# Fitting a helical minibinder to a DUF6252 family protein

The surface this binder covers is made of beta strands and adjoining loops, with a mix of polar, charged and hydrophobic side chains. It belongs to a DUF6252 family protein from Hymenobacter negativus. All structures and outcomes described here are computed, and none comes from an experiment.

Target sequence: MSHLRFRFLRVAAAVLTLASLAACSSKKDDPQAPTGMSWTADGTASTDSSPQIVASSTNIDIIGSTGTAPNNATIHVGAPAQVGTYPITSTGAATADYIQRGGTATISYLASTGTVSISTLTANRVTGSFSFTAYNYSGGVSSPLVKTITNGRFDVAR

Starting binder, 91 residues: QYKEILYEFYKDIFSPDPPFAGVAKEAKGLVKDFLKNAKKAKDYKPHLRLLRSFVAHQYVEVNQFEGEEDDEEIQEQKKNYEEALKLLDAA

Here is the predicted structure of the unmutated complex.
């Protein structure tokens, strides 16, 4: 007998490394930025402190979730396993989707435009950003549902 | 035909029944059927990436089951999705 699906991982508190010796700072990838994944969906900000990563030598997929059944949402971005900026197009190398679950219905939005950027890719860390526009046509082609994702970020330990 | 495979996989992913035991057991076979049919079309790569997205999504959902380390059915589902992802990565 299976239980309801939950995201139940706690993320360890970020360690603040103070190197503020002078007024000026050299800006490199900031390890004190919030770990996890964040995005804005149609103007509503969401975070997941424990997103999942599925990685191989060729592909990286990062999946975040917010809410609990029956009203949870799941976001996915995928890209080649290499630092770079990748378009989400019919020929582009990136993908994204957004799945909204709600009681009696699930609505999946597939991205057709946007970008996924991987800024840091090391053995222990993947960071980057994303934005996209995604559509759902399952209710009829004349009235597609649209989900606009902005301010997407991920910073995931692996 | 590969679009029909995507549609069936997509429909099963959004079933309200947790977990998707039938899809997990068949995920490797569905991926093989997709890859066999998709390579016949010149525009298959965006659909390959979408199928990978769907399989990765299901893998994460199965891994989100709390306290399920000893559940043999859940562990078999995780394995089946892992094998499906390996096939997609190799393509």
């Amino acid at each position: 007998m299976s239980h309801l699906r939950f995201r139940f991982l706690r993320v360890a508190a970020a360690v603040l490394t103070l190197a503020s010796l002078a007024a000026c700072s050299s800006k490199k990838d900031d390890p004190q930025a919030p770990t996890g994944m964040s995005w804005t969906a149609d103007g509503t900000a969401s975070t997941d402190s424990s997103p999942q990563i599925v990685a191989s030598s060729t592909n990286i997929d990062i999946i975040g979730s917010t809410g609990t059944a029956p009203n949870n949402a799941t976001i996915h971005v995928g890209a080649p396993a290499q630092v770079g900026t990748y378009p989400i197009t019919s020929t582009g190398a990136a993908t994204a989707d957004y799945i909204q679950r709600g009681g009696t219905a699930t609505i999946s939005y597939l991205a057709s435009t946007g970008t996924v950027s991987i800024s840091t890719l090391t053995a222990n860390r993947v960071t980057g950003s994303f934005s996209f526009t995604a559509y759902n046509y399952s209710g009829g082609v004349s009235s597609p549902l649209v989900k606009t994702i902005t301010n997407g970020r991920f910073d995931v330990a692996r | 035909q590969y679009k029909e495979i995507l549609y069936e996989f997509y429909k099963d992913i959004f079933s309200p029944d947790p977990p998707f035991a039938g899809v997990a057991k068949e995920a490797k076979g569905l991926v093989k059927d997709f890859l066999k049919n998709a390579k016949k079309a010149k525009d298959y790569k965006p659909h390959l990436r979408l199928l990978r997205s769907f399989v990765a999504h299901q893998y994460v959902e199965v891994n989100q089951f709390e306290g399920e380390e000893d559940d043999e059915e859940i562990q078999e589902q995780k394995k089946n999705y892992e094998e499906a992802l390996k096939l997609l990565d190799a393509a």

Each trial edits the binder and is compared with the parent, meaning the best design so far. The starting design cannot be placed reliably on the target.

## Helices 1 and 3 and their surroundings

Problem 1. What does I13L/P18A/F20W/E66K do, changing helix 1 and three loop positions?

Solution. Predicted affinity is about the same, and the parent stays. Even with a larger aromatic ring and a reversed charge, the binder finds no dependable placement.

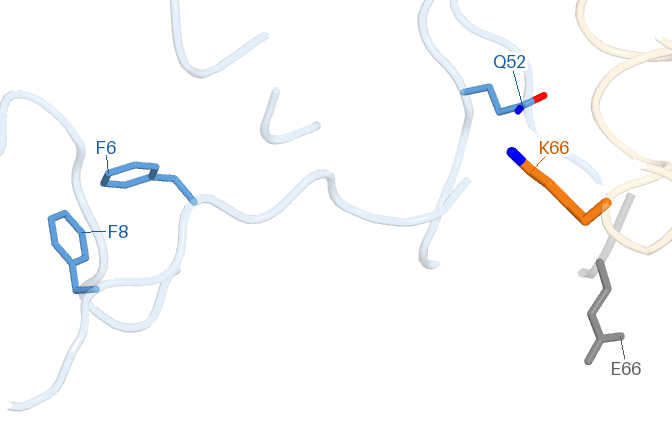
E66K near target Phe6, Phe8 and Gln52, with the old side chain gray, the new one orange and target residues blue. The close-ups each come from a single predicted structure, whose polar contacts are dashed; only those that persist from model to model count as bonds in the text.

Problem 2. How does S53T/H57N/E61W/F65D, in helix 3 and the following loop, fare?

Solution. It is predicted to bind much like the parent and is set aside. Both poses are uncertain, so no contacts can be compared.

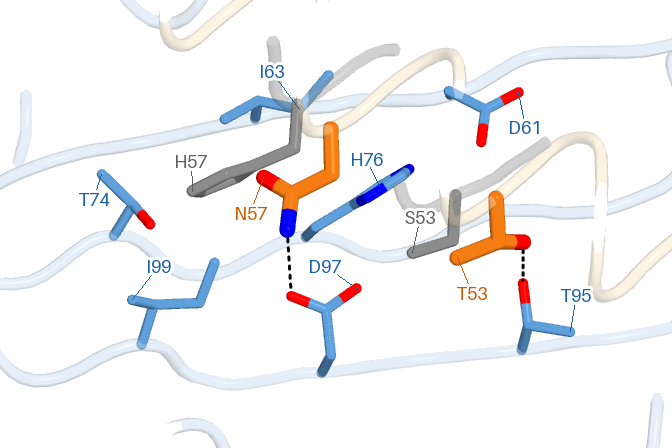
H57N and S53T with target Asp61, Ile63, His76, Thr95 and Asp97.

Problem 3. What follows from F14L/I74V, which shrinks hydrophobic side chains in helices 1 and 4?

Solution. Predicted binding is essentially unchanged. The binder's position remains unresolved, and neither edit is kept.

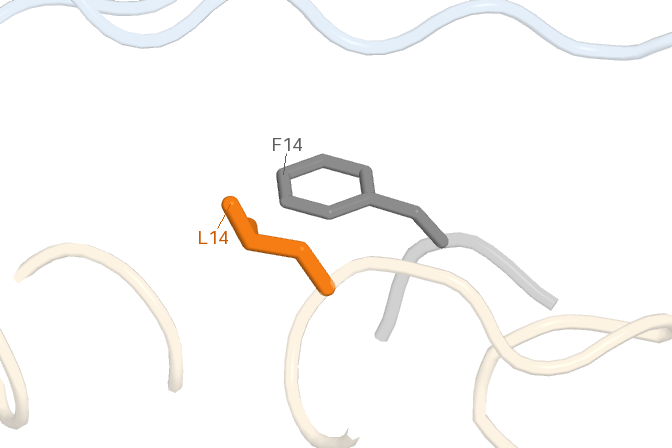
F14L, with the old binder laid onto the new pose and no target residue close enough to draw.

Problem 4. What is the effect of F14I/R49Y/F54L/E61P in helices 1 and 3?

Solution. Predicted affinity is lower, so the edits are dropped. Proline may disturb helix 3, since it cannot donate a backbone hydrogen bond, but no reliable pose is available to identify the cause.

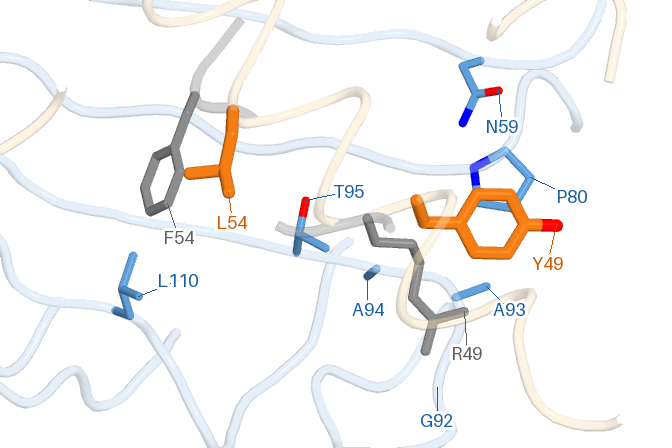
R49Y and F54L with target Asn59, Ala93, Thr95 and Leu110.

Problem 5. Does P46A, replacing a proline in helix 3, change the prediction?

Solution. Predicted binding stays about level, and the parent is retained. Alanine generally suits helices, but this edit alone does not settle the pose.

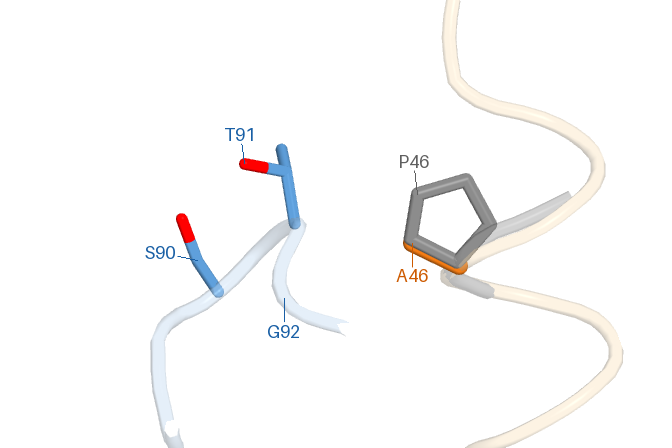
P46A near target Ser90, Thr91 and Gly92, with the old binder laid onto the new pose.

Problem 6. What does S53T in helix 3 do by itself?

Solution. It makes no clear difference to predicted affinity and is not kept. Threonine preserves the hydroxyl and adds a methyl group, while the placement stays uncertain.

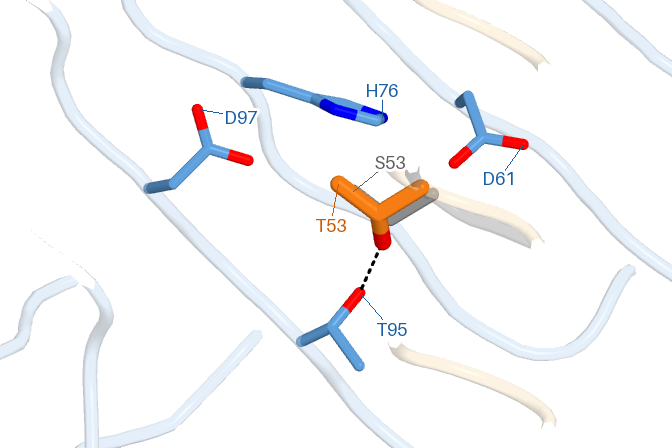
S53T near target Asp61, His76, Thr95 and Asp97, with the old binder laid onto the new pose.

Problem 7. How does K11F/Q64N, in helices 1 and 3, compare with the parent?

Solution. It is predicted to bind better and becomes the parent. A well-defined pose appears, in which binder Asn64 hydrogen-bonds to target Gln52, while binder Phe11 has no consistent target contact. The shorter amide may sit at a suitable distance from Gln52, but Phe11 could act indirectly, so neither edit gets sole credit.

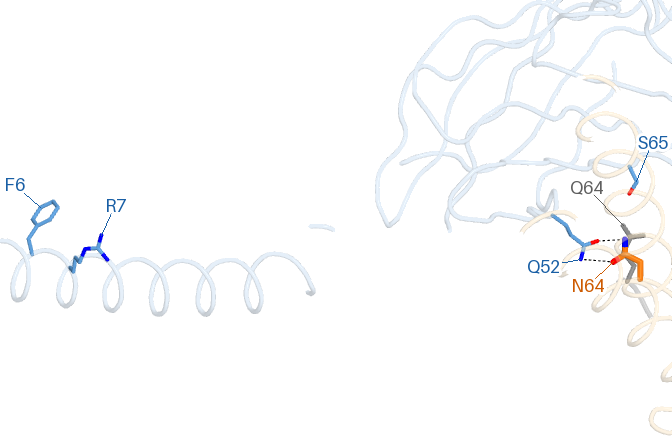
Q64N with target Phe6, Arg7, Gln52 and Ser65.

## Helix 3 across the strands

Problem 8. What happens with H57L/V60F on the target-facing side of helix 3?

Solution. The modelled interface deteriorates, and the parent stands. Binder His57 lies against target Thr74, His76 and Ile99 and hydrogen-bonds to Asp97. Leucine keeps only the His76 and Ile99 contacts and cannot form that bond. Binder Phe60 retains valine's contacts with target Gln52 and Ile63 and adds Thr74, but the binder shifts and its Phe14 leaves target Ile99. Lost polarity, added bulk or both may be responsible.

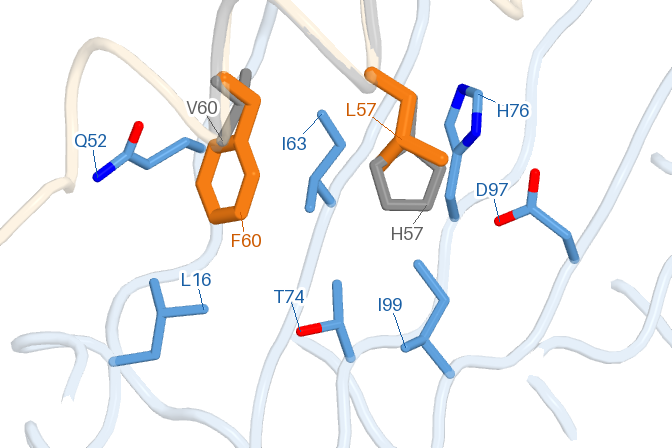
H57L and V60F with target Gln52, Ile63, His76 and Asp97, the old binder laid onto the new pose.

Problem 9. Where does K3Q/V60Y, in helices 1 and 3, lead?

Solution. The variant is predicted to bind worse and is discarded. In the parent, binder Lys3 only grazes target Ser90, while Val60 rests on target Gln52 and Ile63. The variant has no trustworthy pose. Together with trial 8, this suggests limited room for a ring at binder position 60, though neither trial isolates it.

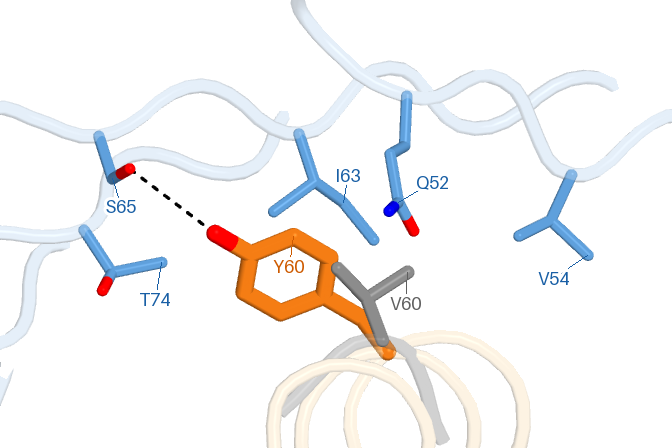
V60Y with target Gln52, Val54, Ile63, Ser65 and Thr74.

Problem 10. What does R52Y do, exchanging a positive charge in helix 3 for an aromatic ring?

Solution. Predicted affinity is far higher, and R52Y is carried forward. Binder Arg52 touches target Asn59 and forms a salt bridge with Asp61, whereas tyrosine lies against both without the bridge. The pose adjusts: binder Lys3 hydrogen-bonds to the backbone of target Thr89, and binder Tyr7 gains target Asp97 and Ser108. Binder Phe14, Leu50 and Phe54 lose target Ile99, Thr95 and Leu110, respectively. The flat, less flexible ring may seat the binder more favorably, outweighing these losses.

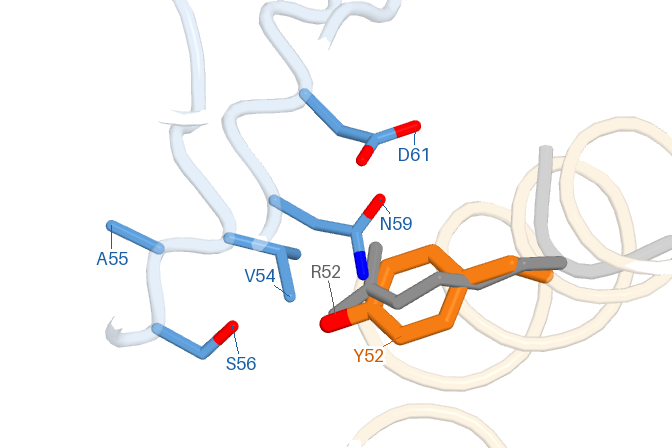
R52Y with target Val54, Ala55, Ser56, Asn59 and Asp61.

Problem 11. How does P46Q/Y59Q/N64R/D89E, in helices 3 and 4, turn out?

Solution. It is predicted to bind far worse and is rejected. In the parent, binder Pro46 sits on target Thr91, and binder Tyr59 brushes target Val54. Binder Asn64 hydrogen-bonds to target Gln52, and binder Asp89 to target Ser56, Thr58 and Asn59. The variant cannot be placed with confidence. Longer side chains at 64 and 89 might overshoot their partners, but the four effects cannot be separated.

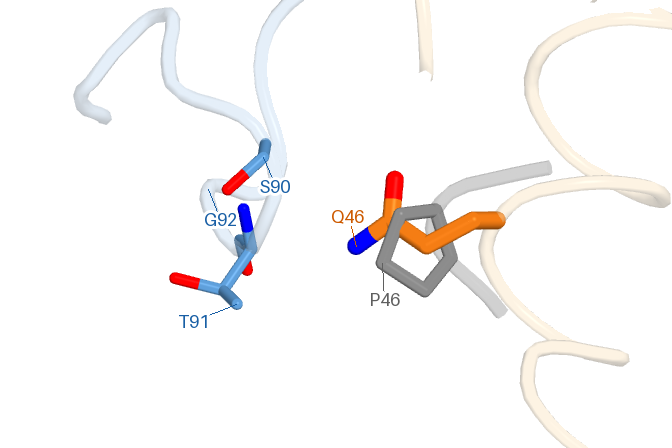
P46Q beside target Ser90, Thr91 and Gly92.

## Helix 1 and the strand around target Leu110

Problem 12. What results from Y7E/Y10F/P46A/G67A, spread over helix 1, helix 3 and a loop?

Solution. The modelled interface improves, and all four edits enter the parent. Binder Tyr10 has no lasting contact, but Phe10 lies against target Asp97, Ser108, Tyr109 and Leu110. At binder position 7, glutamate keeps tyrosine's contact with target Leu110 and gives up Asp97 and Ser108. Binder Ala46 touches target Thr91 as proline does, and position 67 has no stable contact either way.

As the binder shifts, its Phe14 regains target Ile99 and uses its own backbone to hydrogen-bond to Ser108, and its Leu50 returns to target Thr95. Hydrogen bonds from binder Lys3 to target Thr89 and binder Asp89 to target Asn59 disappear. Removing the hydroxyl at 10 may let that ring settle where Tyr7 sat, although this trial does not isolate the effect.

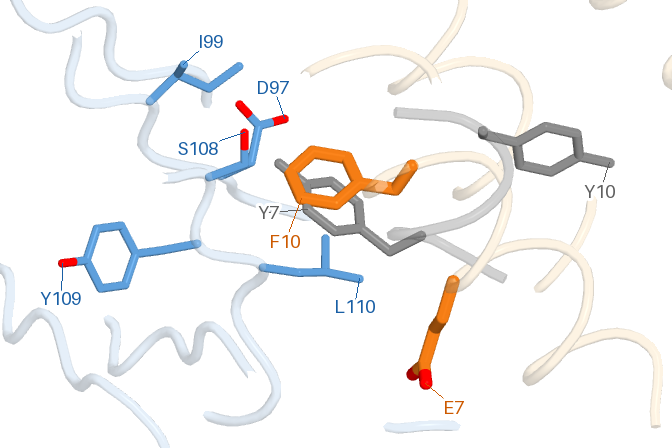
Y7E and Y10F with target Asp97, Ile99, Ser108, Tyr109 and Leu110.

Problem 13. How does the binder respond to E7A/F10M/R49G/L50A in helices 1 and 3?

Solution. Predicted affinity is lower, and the parent remains. Binder Ala7 loses target Leu110, while binder Met10 keeps only that residue. Binder Arg49 forms a salt bridge with target Asp61, hydrogen-bonds to Asn59 and Thr95, and lies over Gly78 and Thr95; glycine offers just a backbone hydrogen bond to Asn59. Binder Leu50 rests on target Thr95, whereas alanine merely skims it and Gly92.

In the shifted pose, binder Ile13 gains target Asp97 and a backbone hydrogen bond to Ser108. Binder Phe14 trades its earlier contacts for packing against Ser108, and binder Ala46 leaves target Thr91. The new contacts apparently fail to compensate for the trimmed side chains.

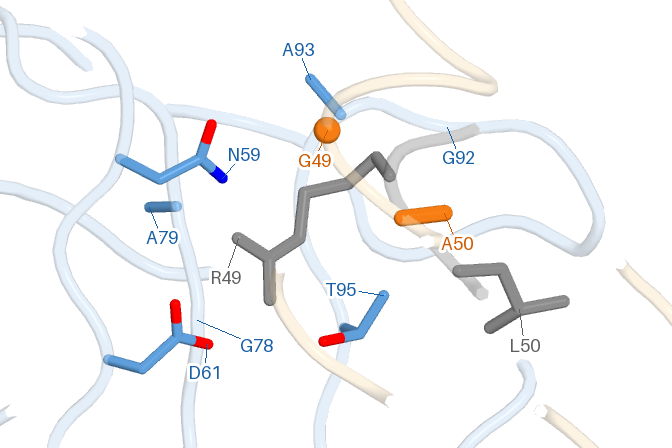
R49G and L50A with target Asn59, Asp61, Gly78, Gly92 and Thr95.

Problem 14. What does F10M in helix 1 do alone?

Solution. Predicted affinity is far lower, so phenylalanine stays. Methionine touches target Tyr137 instead of Asp97, Ser108, Tyr109 and Leu110. Binder Phe54 and His57 lose target Leu110 and Ile63, respectively, although binder Phe14 and Arg49 gain packing against target Ser108 and Ala93. A flat ring probably covers this patch better than a flexible chain. The contacts do not explain why the penalty exceeds that of trial 13, which includes the same edit.

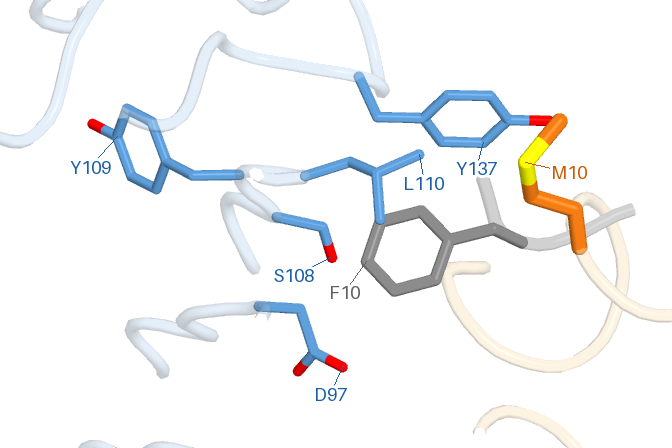
F10M with target Asp97, Ser108, Tyr109, Leu110 and Tyr137.

## The early turns of helix 3 and the preceding loop

Problem 15. What comes of L6I/D43N, in helix 1 and the loop before helix 3?

Solution. The variant is predicted to bind about as well as the parent and is not adopted. Binder position 6 makes no regular contact with either side chain, and position 43 grazes target Ser90 and Thr91 with or without its charge. Binder Arg49 gains target Ala93, to no evident benefit.

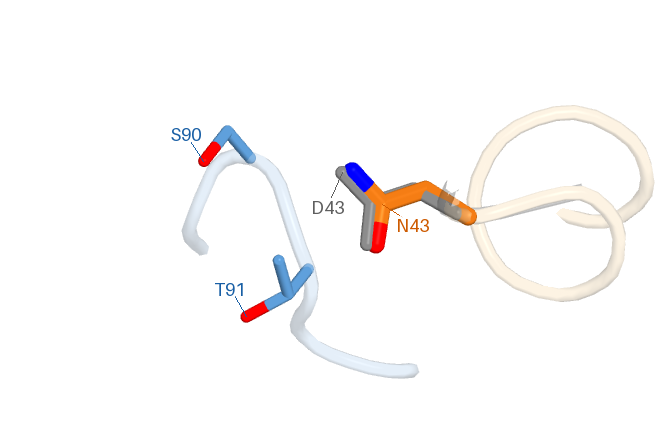
D43N beside target Ser90 and Thr91.

Problem 16. What is predicted for F14Y/D43Y/R49H/A56G, in helix 1, that loop and helix 3?

Solution. The modelled interface deteriorates sharply, and the edits are dropped. In the parent, binder Phe14 meets target Ile99 and Ser108, binder Asp43 is marginal, and binder Ala56 fits against target Val54 and Asp61. The variant has no reliable pose. Histidine, shorter and mostly neutral, probably cannot replace the salt bridge from binder Arg49 to target Asp61, and glycine may loosen the helix, but neither edit is tested alone.

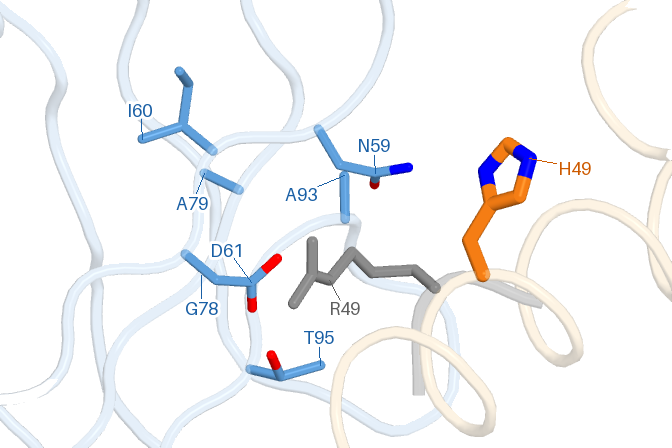
R49H with target Asn59, Asp61, Gly78 and Thr95, the variant laid onto the parent's pose.

Problem 17. How does R49I/Y52M, on neighboring turns of helix 3, fare?

Solution. It is predicted to bind far worse, leaving the parent in place. Binder Arg49 and Tyr52 both engage target Asn59 and Asp61, and without them the placement becomes uncertain. Two nonpolar replacements plausibly suit this polar patch poorly, though their separate effects are unknown.

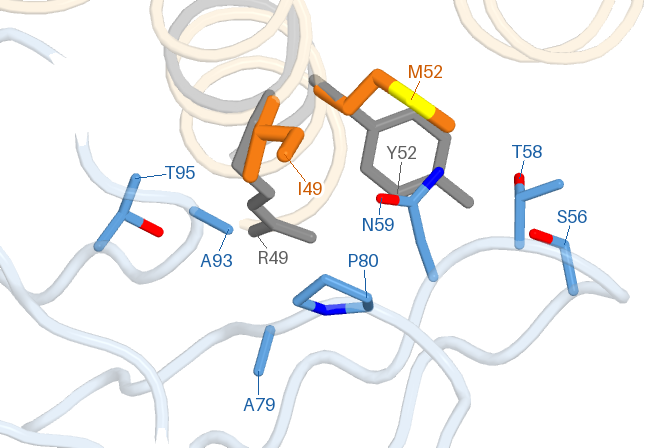
R49I and Y52M with target Ser56, Thr58, Asn59 and Thr95, the variant laid onto the parent's pose.

## The whole interface

The best design comes from trial 12 and is predicted to bind far better than the start, with a confidently modelled interface. It carries Y7E/Y10F/K11F/P46A/R52Y/Q64N/G67A.

Final sequence: QYKEILEEFFFDIFSPDPPFAGVAKEAKGLVKDFLKNAKKAKDYKAHLRLLYSFVAHQYVEVNNFEAEEDDEEIQEQKKNYEEALKLLDAA

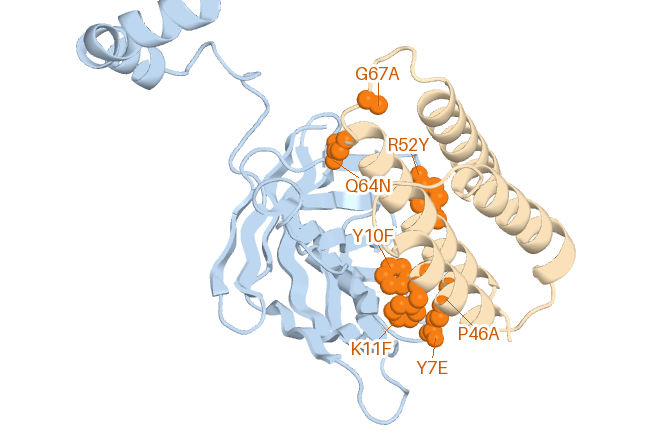
The final complex, with the target pale blue, the binder pale orange and side chains that differ from the start as orange spheres.

The predictions favor aromatic rings at two binder positions, each supported by a single-edit trial: tyrosine at 52, against target Asn59 and Asp61, and phenylalanine at 10, against target Asp97 and Ser108 through Leu110.

Other preferences are inferred from contacts and combined edits. The models favor a long, positive Arg49 reaching target Asp61, a polar His57 bonding to target Thr74, His76 and Asp97, and a short amide, Asn64, facing target Gln52. Binder Glu61 pairs with target Arg101, and binder Asp89 bonds to target Ser56. Hydrophobic binder residues Phe14, Leu50 and Phe54 cover target Ile99, Thr95 and Leu110, while compact side chains appear to suit binder positions 56 and 60.

The predictions argue most directly against methionine at binder position 10. More tentatively, they disfavor replacing Arg49 or Tyr52, putting leucine at 57 or a ring at 60, lengthening the side chains at 64 and 89, and introducing glycine or proline into helix 3.